Substitutions in a minibinder against adenosylcobinamide kinase

A tryptophan, the bulkiest of side chains, lies between methionines in a lysine-rich helical stretch of adenosylcobinamide kinase from Eubacteriales. This protein is the target, and the sequence shown may be just one domain of it.

Target sequence: MILIVGGMAQGKKKFAEDMFAGAEAVRWADGASAALEDFAQAPFGCHFHLLIRRLMEGDPALRAGKMWLSMAAKEKLAQALTRFLLERCRSRVLVTEEIGSGIIPLDPLERLYREQAGRVCCCLAAEADQVWRVVCGVGGRIK

The starting binder has 71 residues: MSKKERMELFYEMVDLFSEIVDLMKEKGFSKETTNEIGAILAEAIIDAYLEDKSKEKIKELKKIVKALKKL

All structures and outcomes here are computed rather than measured, with each effect taken from a comparison of predicted interfaces. Substitutions are always in the binder, and each trial is made on, and compared with, the best design so far.

Trial 1 changes Tyr11 to Asn in the binder's first helix and Ala42 to His in its second. The starting design has no reliable placement on the target, so neither old residue has known partners. Predicted affinity decreases, and the pair is dropped. The variant is not reliably placed either, which leaves the cause open.

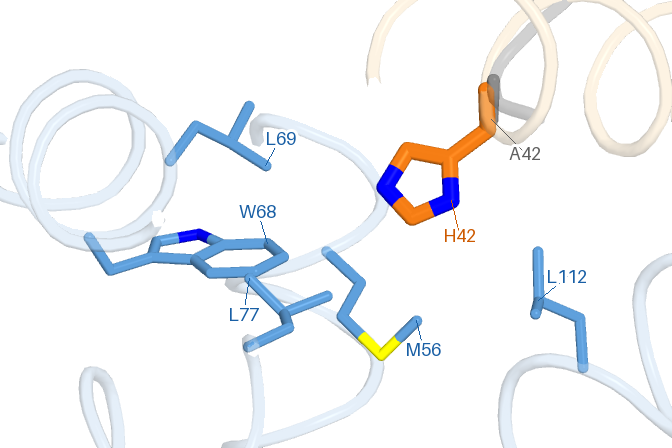
Ala42 to His (old side chain gray, new orange, target residues blue), with the old binder laid onto the new pose, by target Met56, Trp68 and Leu69. Dashes in these pictures mark polar contacts in a single prediction; the text goes by what most predictions agree on, which may be fewer bonds.

Trial 2 changes Ala39 to His and Ile46 to Lys, both in the second helix and without known contacts. The variant is expected to be a weaker binder and is set aside. Its position on the target remains uncertain, so contacts offer no explanation.

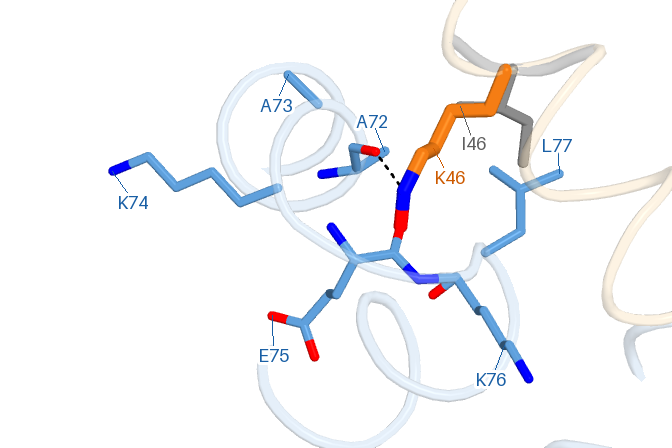
Ile46 to Lys, with the old binder laid onto the new pose, by target Lys74, Glu75 and Lys76.

Trial 3 combines Met7 to Val and Tyr11 to Ile in the first helix with Tyr49 to Ile in the second, again with no established partners. Predicted affinity falls, and none is kept. Each substitution shortens a side chain, but without a trustworthy pose none can be blamed.

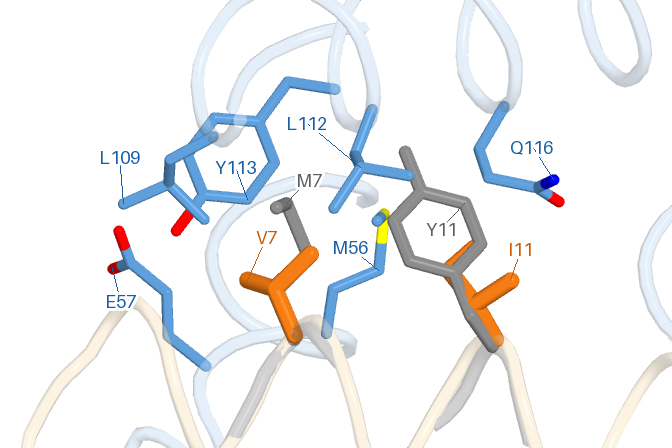
Met7 to Val and Tyr11 to Ile, with the old binder laid onto the new pose, by target Met56, Leu112 and Tyr113.

Trial 4 changes Phe17 to Leu and Ala42 to Met, one on each helix, where contacts are likewise unknown. Predicted binding is reduced, so the starting design stays. This reshuffling of hydrophobic bulk yields no dependable complex to interpret.

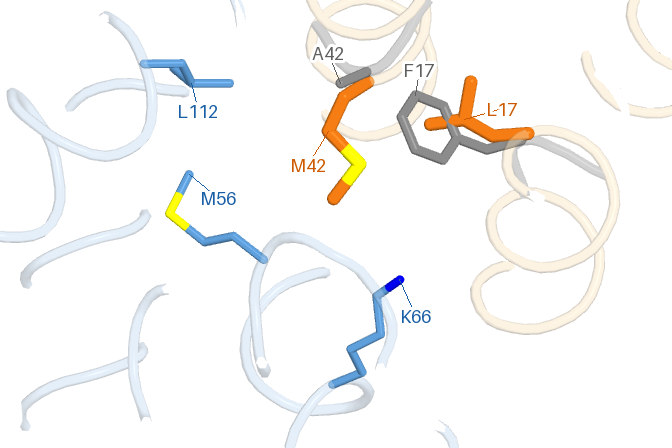
Ala42 to Met and Phe17 to Leu, with the old binder laid onto the new pose, by target Met56, Lys66 and Leu112.

Trial 5 changes Val14 to Tyr and Ile46 to Tyr, replacing a branched residue of unknown contacts on each helix. Predicted binding is weaker, and both are discarded. The added rings do not settle the pose, and comparisons between such uncertain models say little about individual positions.

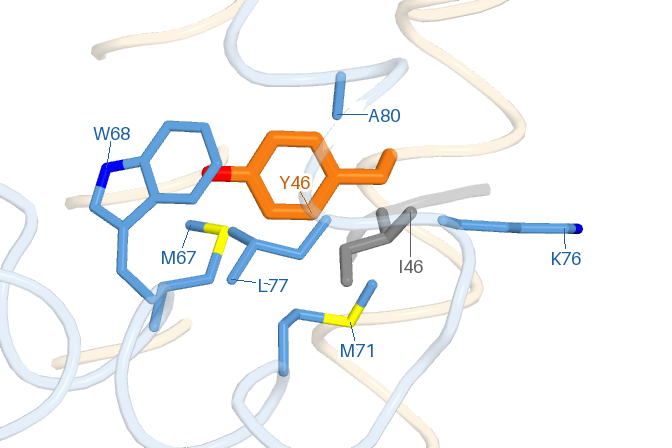
Ile46 to Tyr, by target Met67, Trp68, Met71 and Lys76.

Trial 6 changes Ser18 to Glu in the first helix and Ala39 to Glu in the second, neither with a known partner. Predicted affinity increases, making this the best design so far. A credible pose now appears, with Glu18 resting against target Lys66 and Glu39 forming a salt bridge to target Lys74. Negative charge plausibly helps orient the binder on this lysine-rich stretch, although the glutamates arrive together and cannot be credited separately.

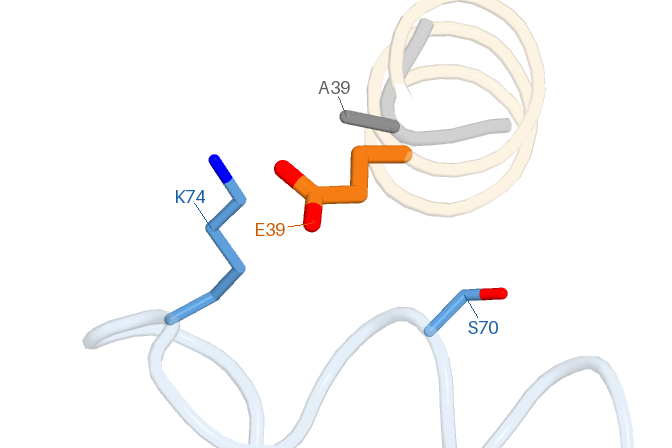
Ala39 to Glu, by target Ser70 and Lys74.

Trial 7 changes Lys3 to Gly, Val14 to Ala and Phe17 to Tyr, all in the first helix. Lys3 lies against target Glu87, Val14 against target Ala64 and Met67, and Phe17 against target Lys66 and Met67. Predicted affinity rises sharply, and all three are carried forward. Ala14 and Tyr17 keep their predecessors' partners, while Gly3 only grazes target Glu87 and Arg88.

Elsewhere, binder Tyr11 gains a hydrogen bond to target Glu37, binder Lys4 and Arg6 settle against target Arg88 and Glu87 respectively, and binder Ile46 leaves target Trp68. Smaller side chains may let the first helix seat more closely, but no substitution is tested alone.

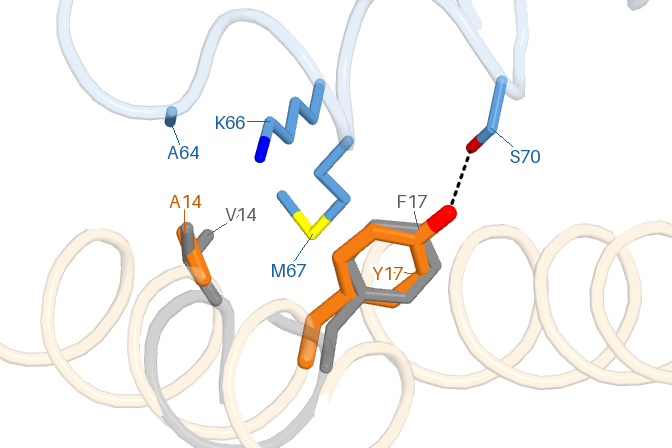
Phe17 to Tyr and Val14 to Ala, by target Ala64, Lys66, Met67 and Ser70.

Trial 8 changes Arg6 to Ser, Tyr11 to Phe and Ile45 to Arg. Arg6 forms a salt bridge with target Glu87 but sits near the like charge of target Arg83. Tyr11 hydrogen-bonds to target Glu37 and nestles among target Arg63, Ala64 and Phe84, while Ile45, in the second helix, touches target Met67. The variant is expected to be a much weaker binder and is dropped. It has no reliable pose. Losing the salt bridge, removing the tyrosine hydroxyl and putting a charge against methionine could each contribute.

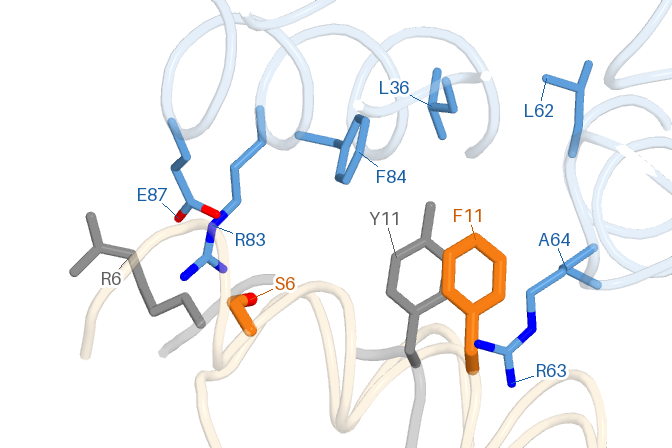
Tyr11 to Phe and Arg6 to Ser, by target Arg63, Ala64, Arg83, Phe84 and Glu87.

Trial 9 changes Tyr11 to Ser and Tyr17 to Thr. Tyr11 occupies its niche between target Glu37 and Phe84, and Tyr17 covers target Lys66 and Met67. Predicted affinity falls steeply, so both tyrosines stay. The model can no longer place the binder with confidence. The replacements retain hydroxyl groups, which suggests that the reach and packing surface of one or both rings matter.

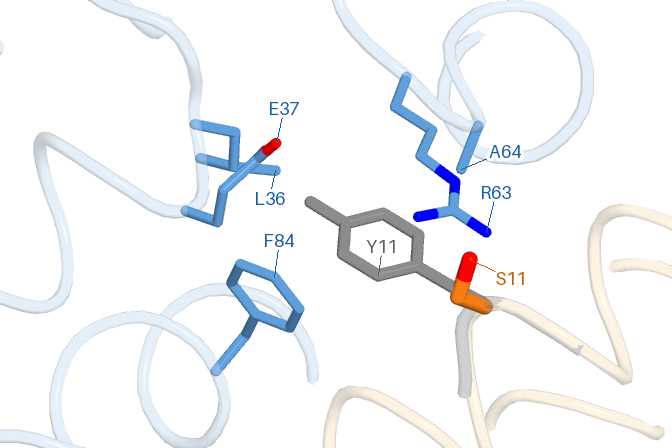
Tyr11 to Ser, with the variant laid onto the earlier pose, by target Glu37, Arg63, Ala64 and Phe84.

Trial 10 changes only Arg6 to Phe, at the position paired with target Glu87 and close to target Arg83. Predicted binding is reduced, and the substitution is not kept. Phe6 still touches Glu87 but cannot form a salt bridge. Binder Tyr49 also loses its hydrogen bond and packing with that glutamate, and binder Glu43 its salt bridge to target Lys74. In this design, those losses apparently outweigh any relief from repulsion by Arg83.

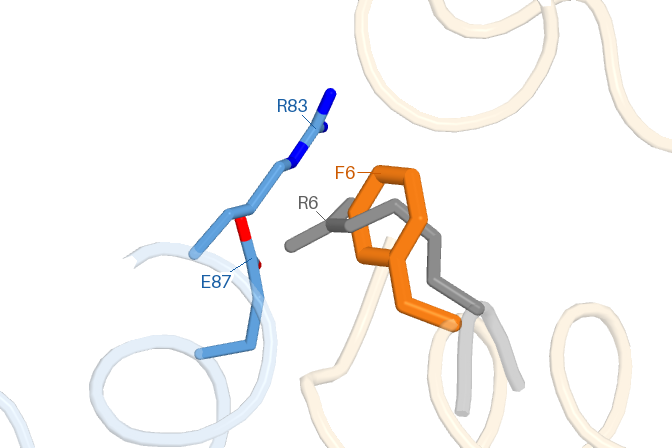
Arg6 to Phe, by target Arg83 and Glu87.

Trial 11 changes Lys4 to Glu, near the start of the first helix, where the lysine leans on target Arg88. Predicted binding is improved, and this becomes the best design so far. Glu4 also rests on Arg88, without a modelled salt bridge. Binder Glu39 gains hydrogen bonds to target Ser70 and the backbone of target Met71, while binder Met7 leaves target Arg88 and binder Phe10 leaves target Trp68 and Phe84. The likely benefit is a negative charge replacing a positive one beside an arginine, though the binder's fit shifts as well.

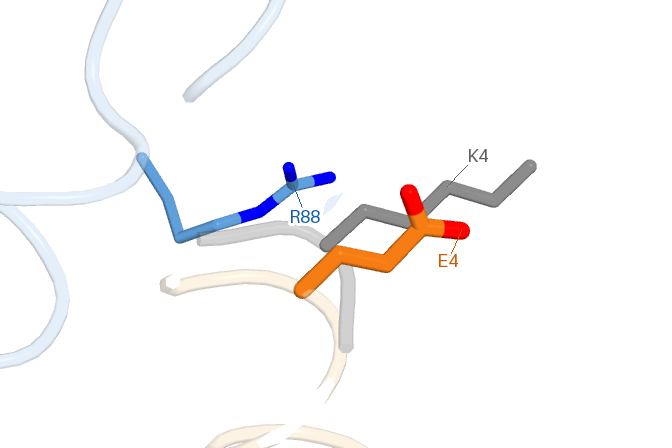
Lys4 to Glu, by target Arg88.

Trial 12 changes Arg6 to Phe and Ile46 to Ala. Arg6 still bridges to target Glu87 beside target Arg83, and Ile46, in the second helix, now contacts target Met67, Trp68, Ala73 and Lys76. Predicted affinity increases, and both substitutions are adopted. Phe6 lies across Arg83 and Glu87, and Ala46 touches target Met71 and Lys76. Binder Phe10 reaches target Trp68 and Met71, and binder Met7 returns to target Arg88. In exchange, binder Glu4 leaves Arg88, Glu18 leaves target Lys66, and Glu39 loses its hydrogen bond to target Ser70.

The smaller alanine may make room for Phe10 against the tryptophan. Since Arg6 to Phe alone lowered predicted affinity in trial 10, Ala46 is a tempting explanation. However, Glu4 has been added since then, and Ala46 is not tested by itself.

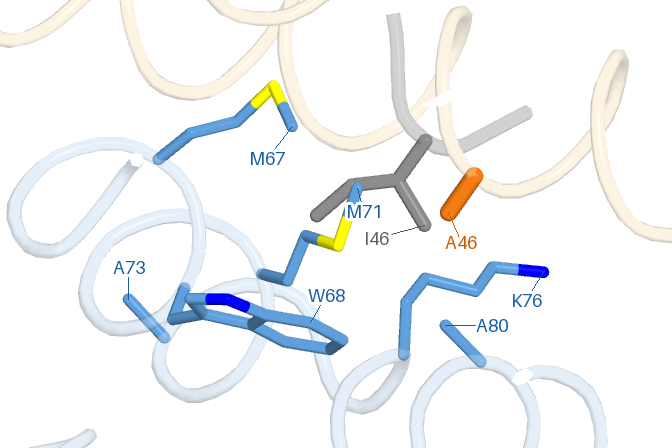
Ile46 to Ala, by target Met67, Trp68, Met71 and Lys76.

Trial 13 changes Phe6 to Lys and Met7 to Pro. Phe6 rests on target Arg83 and Glu87, and Met7 on target Glu37, Phe84 and Arg88. Predicted binding is essentially unchanged, and the best design so far stands. Lys6 merely brushes Glu87, and Pro7 retains only Arg88. Binder Tyr49 gains packing on target Ala80 and hydrogen bonds to Glu87 and the backbone of Phe84, which may offset the losses. Proline may also be easier to tolerate this near the start of a helix.

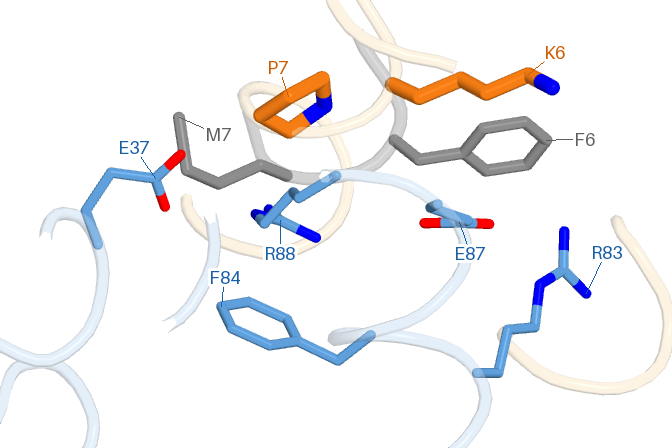
Met7 to Pro and Phe6 to Lys, by target Glu37, Arg83, Phe84, Glu87 and Arg88.

Trial 14 changes Glu18 to Ser, restoring the starting residue at a position that now only skims target Ala64. Predicted affinity stays about level, and Glu18 is retained. Ser18 makes the same faint contact, though binder Phe10 slips off target Met71 and binder Tyr11 off Ala64. Whatever the glutamate contributed in trial 6, it seems dispensable in the present arrangement.

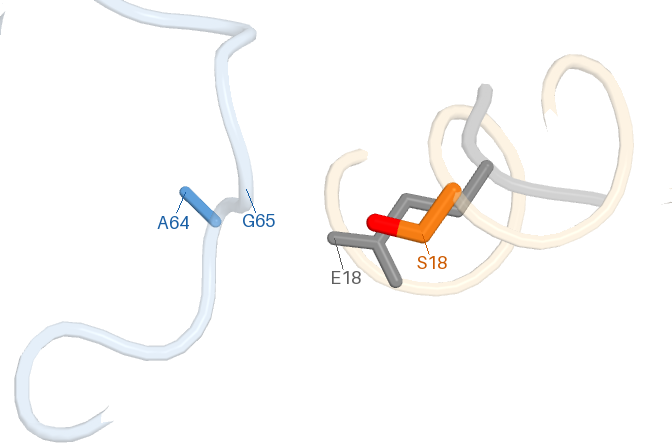
Glu18 to Ser, by target Ala64 and Gly65.

Trial 15 changes Glu18 to Arg, Tyr49 to Phe and Leu50 to Phe. Glu18 is at the fringe, by target Ala64. In the second helix, Tyr49 lies on target Arg83 and Phe84, Leu50 lies on target Gln79 and Arg83, and both hydrogen-bond to Arg83 through their backbones. Predicted binding is far weaker, and the set is discarded. No dependable pose remains. A positive charge near the target's Arg63 and Lys66, the missing hydroxyl and crowding at position 50 are all possible causes.

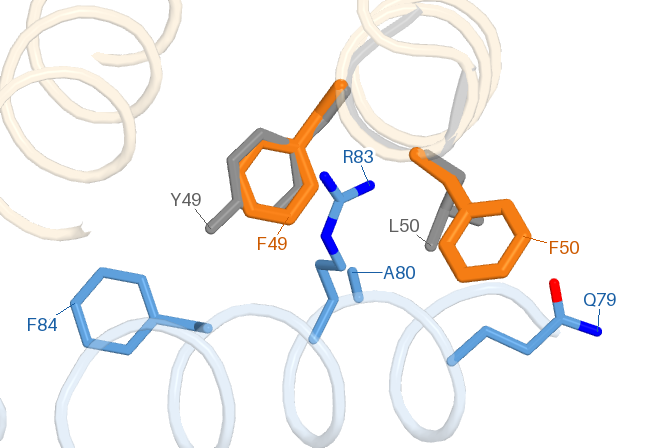
Leu50 to Phe and Tyr49 to Phe, with the variant laid onto the earlier pose, by target Gln79, Ala80, Arg83 and Phe84.

Trial 16 changes Asp15 to Pro and Leu50 to Ile. Asp15, midway along the first helix, forms a salt bridge with target Arg63, and Leu50 contacts target Gln79 and Arg83. Predicted affinity decreases greatly, so neither is kept. Pro15 has no stable partner, and Ile50 touches Gln79 and target Ala80 but not Arg83. That arginine also loses its hydrogen bond with the backbone of binder Tyr49 and its salt bridge with binder Asp52. The binder thus lets go of both arginines, and proline may distort the helix too, so the blame cannot be divided.

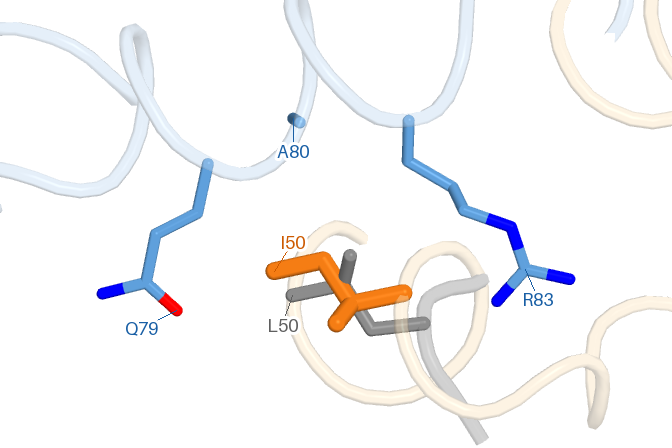
Leu50 to Ile, by target Gln79, Ala80 and Arg83.

Trial 17 changes Tyr11 to Ser on its own. The tyrosine hydrogen-bonds to target Glu37 and lies against target Arg63, Ala64 and Phe84. This variant is expected to be a weaker binder and is dropped. Ser11 makes no lasting contact, binder Met7 leaves Glu37 and Phe84, and binder Phe10 leaves target Met71. New contacts from binder Glu18 to Ala64 and binder Tyr49 to target Ala80 do not compensate. Serine is probably too short to fill the niche or reach Glu37.

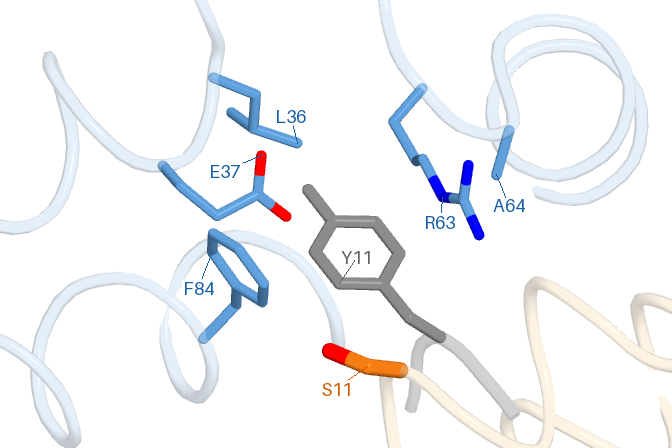
Tyr11 to Ser, by target Leu36, Glu37, Arg63, Ala64 and Phe84.

The best design overall comes from trial 12. It carries Lys3 to Gly, Lys4 to Glu, Arg6 to Phe, Val14 to Ala, Phe17 to Tyr, Ser18 to Glu, Ala39 to Glu and Ile46 to Ala. Its interface is modelled with confidence, and its predicted binding is far stronger than that of the starting design.

Final sequence: MSGEEFMELFYEMADLYEEIVDLMKEKGFSKETTNEIGEILAEAIADAYLEDKSKEKIKELKKIVKALKKL

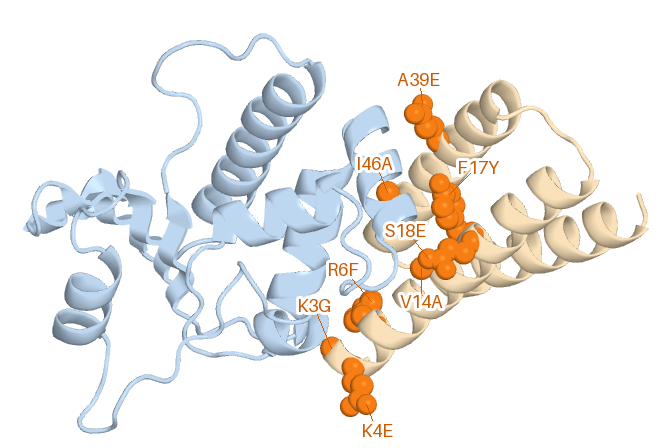
The whole final complex, with the target pale blue, the binder pale orange and the side chains that differ from the start as orange spheres.

Against this target, the predictions favor a hydrophobic center with a largely acidic rim. Binder Phe10 covers target Met67, Trp68, Met71 and Phe84, with binder Ala14, Ala42, Ile45 and Ala46 around it on the methionines. Small residues at positions 14 and 46 accompany gains, though only in combination with other substitutions. Binder position 11 has direct support for a large side chain, with tyrosine both packing and bonding to target Glu37. Binder Tyr17 similarly covers target Lys66 and Met67 and hydrogen-bonds to target Ser70.

At the rim, binder Asp15 pairs with target Arg63, Glu43 with target Lys74, Asp47 with target Lys76, and Asp52 with target Arg83, which binder Tyr49 and Leu50 also hold. Glutamate is favored over lysine at binder position 4, and binder Glu39 rests by Lys74. Binder positions 6, 7 and 18 allow some latitude, with the choice at 6 depending on the rest of the design. The predictions argue against shrinking Tyr11 and, less firmly because these changes came in groups, against shrinking Tyr17, placing a mid-helix proline at 15, adding positive charge at 18 or 45, or disturbing the residues that hold the target's Arg83.